Side-chain changes in a nanobody against a bacterial KTSC domain-containing protein

A phenylalanine on a beta strand offers a broad nonpolar ring amid the charged and polar side chains of this site on the target, a bacterial KTSC domain-containing protein. Every structure and change in binding described here is computed, not measured.

Target sequence: MERYKNTGGNSGISFFETGTDYILVKFSDTARPYKYSYQKAGCCHVEKMKALARKGSGLNTYINQYVKDLYD

Starting nanobody sequence: QVQLAETGGGLVQPGGARTLSCAASESLSIKVIMGWYRQAPGKPRELVAEILKDTGTSYGDSLKGRFTISRDNAANTVNLQMNNLAPEDTALYYCNALEVETSGYKTYWGQGTQVTVSS

Numbering runs sequentially along each chain, not by an antibody scheme. Initially, binder Ile33 in CDR1 and Glu50 and Leu52 in CDR2 surround that ring, target Phe15. Glu50 also hydrogen-bonds to target Ser14 and forms a salt bridge with target Lys26. Each mutant is built on and compared with the incumbent, the best design so far.

The first mutant, p.Ile33Met/p.Leu52Phe/p.Gly56Tyr/p.Ser58Ala, is expected to weaken binding greatly. Two new aromatic rings near target Phe15 might crowd it, but there is no reliable model of the complex to confirm this.

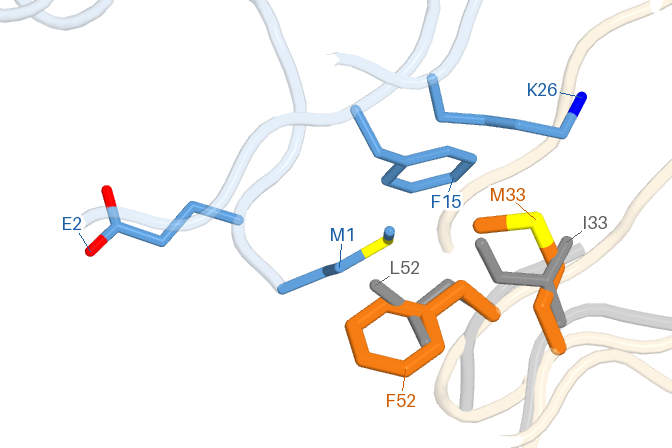
Substitutions p.Ile33Met/p.Leu52Phe, with old side chains gray, new ones orange, and target Met1, Glu2, Phe15 and Lys26 blue. The close-ups each come from a single predicted structure, whose polar contacts are dashed; some don't hold up in repeat predictions, and the text doesn't count them.

The p.Gly56Ile/p.Ser58Tyr mutant's predicted grip is tighter than before. Both CDR2 positions previously only grazed the target. Now Ile56 rests against target Arg3, while Tyr58 covers target Ile13, Ser14 and Ser28 and joins binder Asp61 in hydrogen-bonding to target Asn10. The larger side chains plausibly fill unused space, and both are kept.

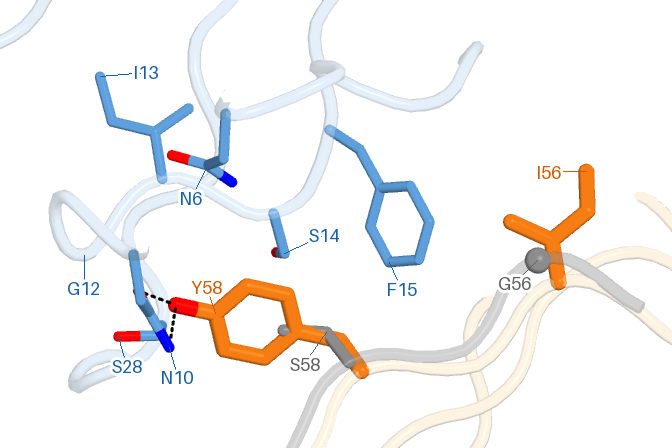
Substitutions p.Gly56Ile/p.Ser58Tyr with target Asn10, Ile13, Ser14, Phe15 and Ser28.

One would expect p.Thr57Ser/p.Thr102Gly/p.Thr107Leu to bind more tightly than the incumbent. In CDR3, the backbones of Gly102 and Ser103 gain hydrogen bonds to target Tyr22, perhaps because glycine lets the loop bend closer. Binder position 107 trades a hydrogen bond to target Ala31 for packing against Ala31 and Arg32, which binder Leu98 relinquishes. Binder Ser57 makes no lasting contact, and Tyr58 loses its hydrogen bond. All three substitutions carry forward.

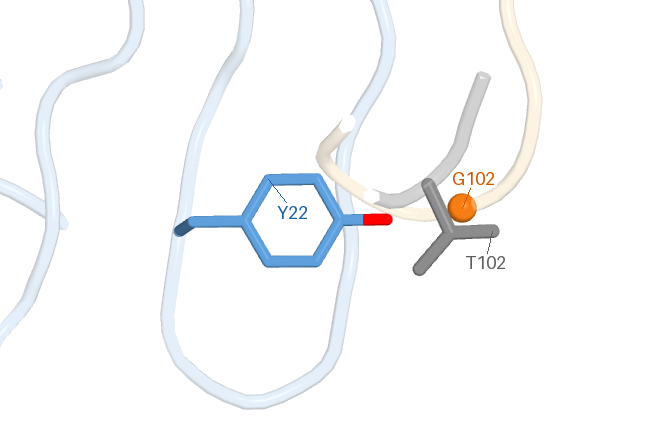
Substitution p.Thr102Gly with target Tyr22.

The binder with p.Tyr58His/p.Tyr105Ile is predicted to be comparable to the incumbent. His58 retains contact with target Ser14 and adds Phe15, while Ile105 gives up a hydrogen bond to target Arg32 but reaches Leu24. Gains and losses may cancel, and neither substitution is kept.

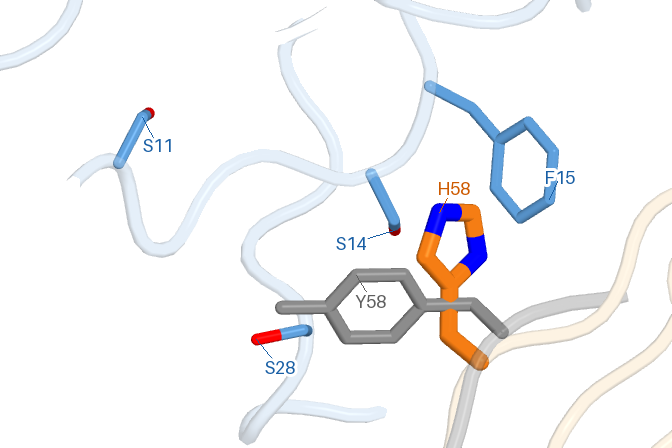
Substitution p.Tyr58His with target Ser11, Ser14, Phe15 and Ser28.

Under p.Ile33Trp/p.Glu50Ser/p.Leu98Trp/p.Ser103Trp, interaction is predicted to be strongly disfavoured. The mutant cannot be placed with confidence. Serine cannot reproduce the salt bridge to target Lys26, and three tryptophans may overfill the interface.

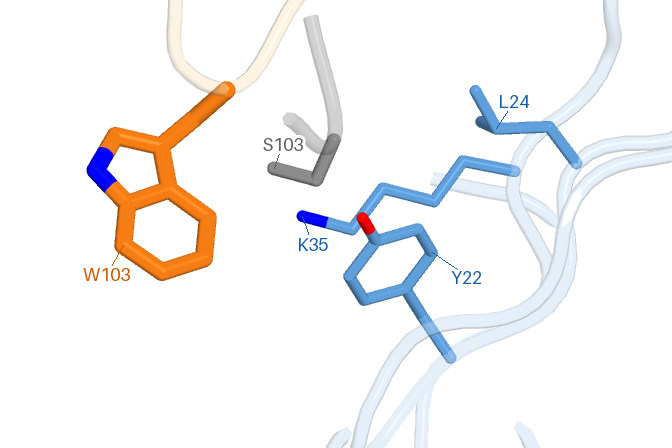
Substitution p.Ser103Trp, laid onto the earlier design's pose, with target Tyr22, Leu24 and Lys35.

The combination p.Ile30Asp/p.Val32Asn/p.Ile33Leu/p.Ile56Gly is expected to improve binding. Leu33 stays against target Phe15 and exchanges Met1 for Lys26. Binder positions 30 and 32 make no stable contact, but Lys31 between them gains a salt bridge to target Glu17, suggesting that CDR1 settles differently. Restoring binder Gly56 sacrifices packing against target Arg3 and Phe15, yet this mutant becomes the incumbent.

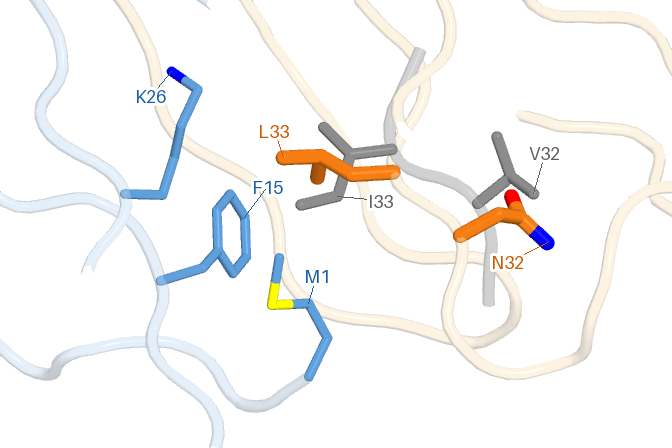
Substitutions p.Val32Asn/p.Ile33Leu with target Met1, Phe15 and Lys26.

The p.Leu52Ala/p.Glu101Trp mutant has a tighter modelled grip than the incumbent. Ala52 keeps target Phe15 but releases Met1 and Glu2. Binder Leu33 now meets target Met1, and binder Thr55 hydrogen-bonds to that methionine's backbone, so a smaller side chain may let its neighbours approach. Like the glutamate it replaces, Trp101 has no persistent contact, leaving its contribution unclear. Both substitutions are retained.

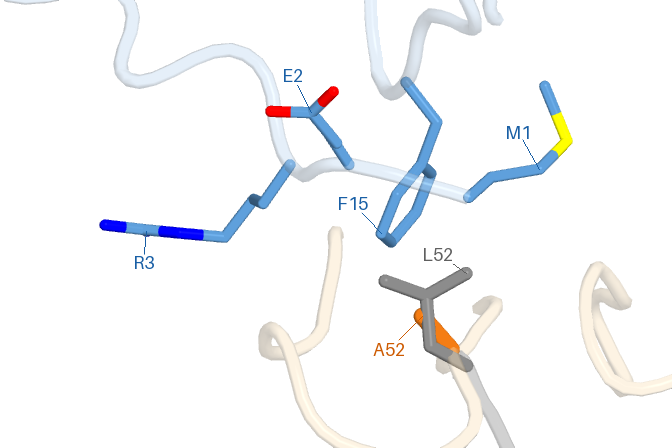
Substitution p.Leu52Ala with target Met1, Glu2, Arg3 and Phe15.

One would expect p.Glu99Asp/p.Val100Ile to bind about as tightly as the incumbent. In CDR3, neither acid at position 99 engages the target, and isoleucine touches target Met1 and Leu24 just as valine does. Despite new CDR2 contacts with target Arg3, the incumbent stays.

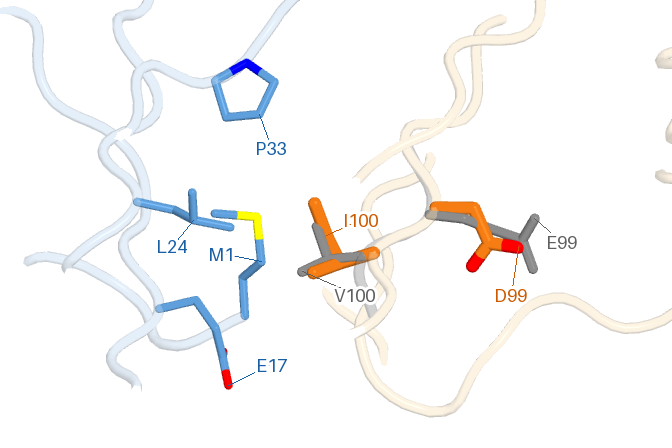
Substitutions p.Glu99Asp/p.Val100Ile with target Met1, Glu17, Leu24 and Pro33.

The binder with p.Lys31Gln/p.Leu33Arg/p.Gly102Ile is a far weaker predicted hit. Its position on the target is uncertain, but glutamine lacks the charge that pairs with target Glu17, and Arg33 would bring positive charge close to target Lys26.

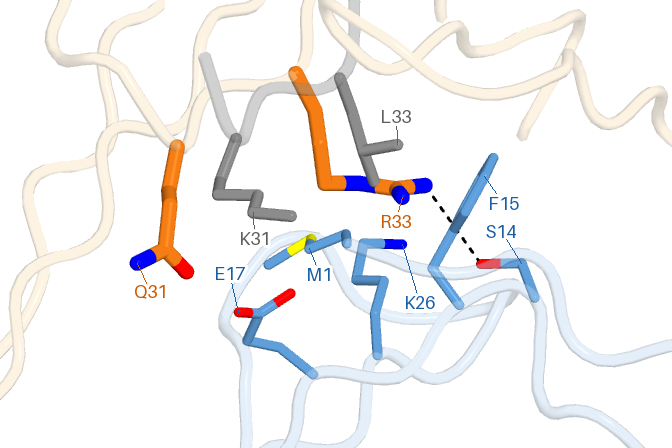
Substitutions p.Lys31Gln/p.Leu33Arg with target Met1, Phe15, Glu17 and Lys26.

With p.Ile51Ser/p.Ser57Lys/p.Tyr105Arg, the computed interaction is heavily disfavoured. No trustworthy bound structure emerges. Repulsion is one possible cause, since the new positive charges occupy positions that lie near target Arg3 and Arg32 in the incumbent.

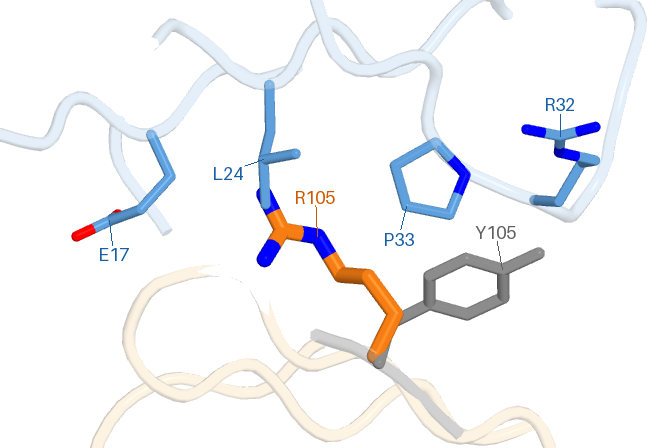
Substitution p.Tyr105Arg, laid onto the earlier design's pose, with target Glu17, Leu24, Arg32 and Pro33.

The set p.Leu33Ile/p.Glu50Gln/p.Ala52Thr/p.Gly102Arg is expected to weaken binding sharply. Binder positions 33 and 52 keep their partners, but neutral Gln50 loses the bonds to target Ser14 and Lys26. Arg102 gains a salt bridge to target Asp21 and shifts its backbone hydrogen bond from target Tyr22 to Lys35. The new charge pair apparently cannot offset the losses.

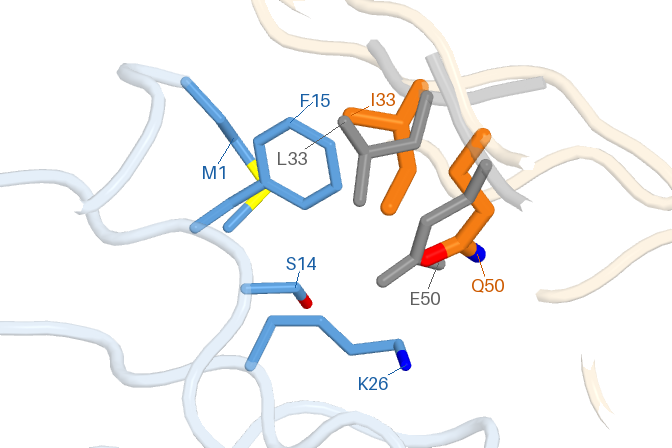
Substitutions p.Leu33Ile/p.Glu50Gln with target Met1, Ser14, Phe15 and Lys26.

The p.Val100Ile/p.Gly104Asn mutant's predicted grip is essentially no tighter or looser than before. Ile100 again reproduces valine's contacts, and binder position 104 holds nothing on the target either way. Neither is adopted.

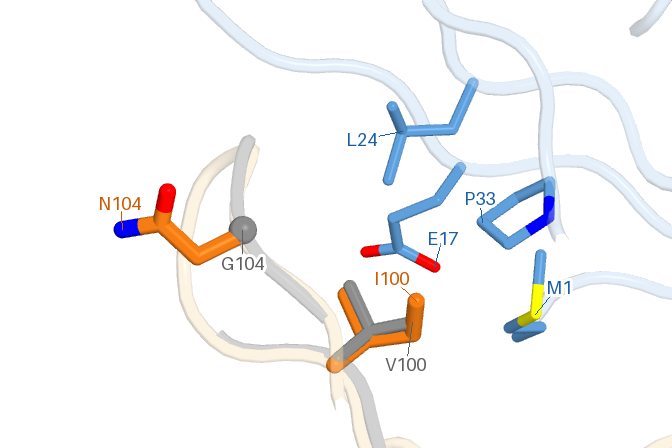
Substitutions p.Val100Ile/p.Gly104Asn with target Met1, Glu17, Leu24 and Pro33.

One would expect p.Lys31Ser/p.Leu98Ile/p.Ser103Thr to bind more weakly than the incumbent. Ser31 hydrogen-bonds to target Glu17 and Met1 but cannot form a salt bridge, and Thr103 loses serine's hydrogen bonds to target Tyr22 and Lys35. These losses probably outweigh Ile98's added contact with target Lys26.

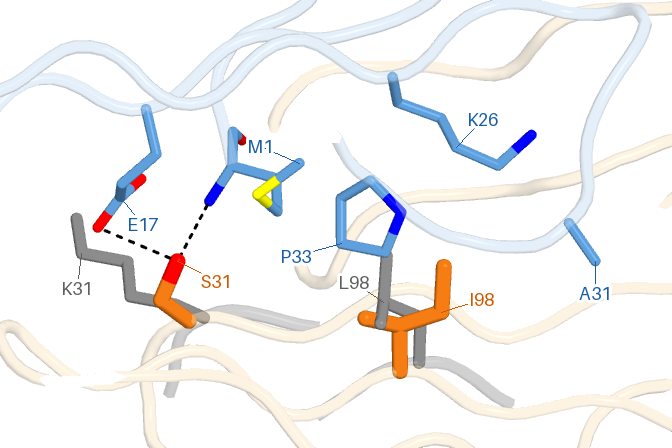
Substitutions p.Lys31Ser/p.Leu98Ile with target Met1, Glu17, Lys26 and Pro33.

The binder with p.Tyr58Lys/p.Leu98Phe is modelled as a much weaker hit. Lys58 abandons tyrosine's contacts with target Asn10 and Ser28 and sits beside target Arg3, where like charges may repel. Phe98 reaches target Met1 and Lys26, but binder Leu33 and Val100 lose their hold on that methionine.

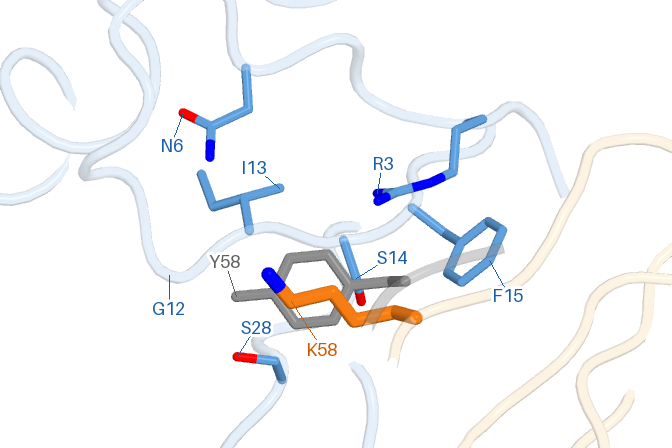
Substitution p.Tyr58Lys with target Arg3, Ser14, Phe15 and Ser28.

Under p.Lys31Phe/p.Thr55Asp/p.Gly56Ser/p.Ser57Thr, interaction is expected to be strongly disfavoured. Phe31 forfeits the salt bridge to target Glu17, and Asp55 loses threonine's hydrogen bonds to the backbone of target Met1 and Arg3. Ser56 touches target Phe15 and Thr57 bonds to target Arg3, seemingly too little to compensate.

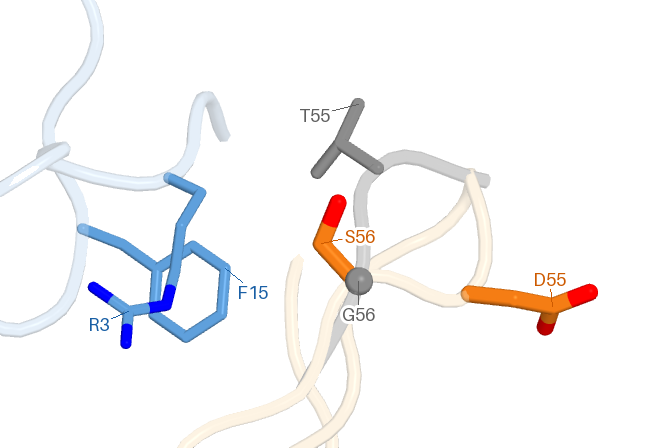
Substitutions p.Thr55Asp/p.Gly56Ser, with the old binder laid onto the new pose, beside target Arg3 and Phe15.

The mutant p.Asn32Val/p.Leu33Phe/p.Glu50Thr/p.Tyr58Asn is expected to weaken binding severely. Thr50 keeps none of glutamate's contacts, and target Lys26 also loses packing from binder position 33 and a hydrogen bond from binder Tyr37. Asn58 only brushes target Ser14 and Ser28. Both new CDR2 side chains may be too short.

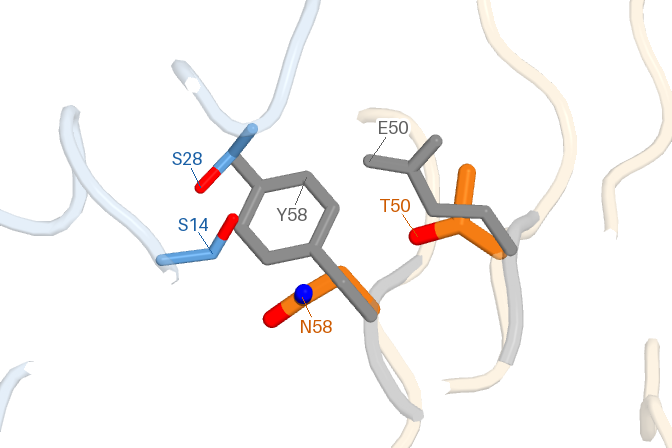
Substitutions p.Glu50Thr/p.Tyr58Asn, with the old binder laid onto the new pose, beside target Ser14 and Ser28.

The p.Asn96His/p.Leu98Phe/p.Ser103Met mutant's computed grip is far looser than before. His96 gains a hydrogen bond to target Ala31, and Phe98 spreads onto target Met1, Leu24 and Lys26. However, Met103 loses target Tyr22, and binder Tyr58 and Asp61 let go of target Asn10. Added bulk may disturb polar contacts elsewhere.

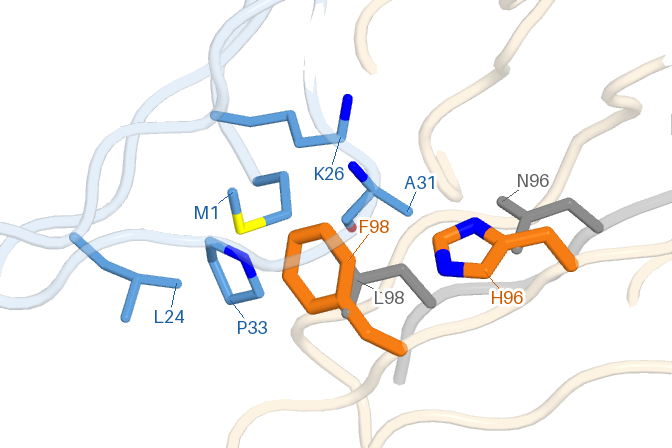
Substitutions p.Asn96His/p.Leu98Phe with target Met1, Leu24, Lys26, Ala31 and Pro33.

The best design overall is therefore the incumbent established by p.Leu52Ala/p.Glu101Trp. It carries p.Ile30Asp/p.Val32Asn/p.Ile33Leu/p.Leu52Ala/p.Thr57Ser/p.Ser58Tyr/p.Glu101Trp/p.Thr102Gly/p.Thr107Leu, has a confidently modelled interface, and is predicted to bind far better than the start.

Final sequence: QVQLAETGGGLVQPGGARTLSCAASESLSDKNLMGWYRQAPGKPRELVAEIAKDTGSYYGDSLKGRFTISRDNAANTVNLQMNNLAPEDTALYYCNALEVWGSGYKLYWGQGTQVTVSS

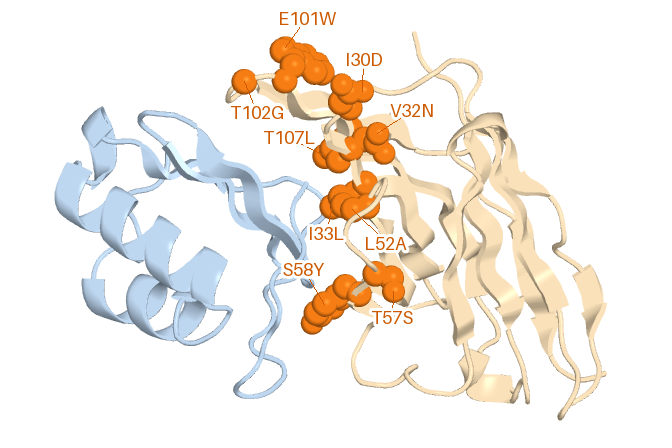
The final complex, with the target pale blue, the binder pale orange and side chains that differ from the start as orange spheres.

Because substitutions always come in groups here, each position's preference is an inference. The predictions favour modest nonpolar side chains around target Phe15, as in binder Leu33 and Ala52, flanked by complementary charges: binder Glu50 for target Lys26 and binder Lys31 for target Glu17. In CDR2 they favour a ring at position 58 against target Ser14, and Thr55 bonding to the target's N-terminal backbone. In CDR3 they favour small Gly102 and Ser103 beside target Tyr22, Leu98 and Leu107 along the target loop from Ala31 to Pro33, and either valine or isoleucine at position 100.

They disfavour combinations that remove either salt bridge, put aromatic bulk at binder positions 33 or 98, enlarge binder Ser103, or bring positive charge near target Arg3, Lys26 or Arg32.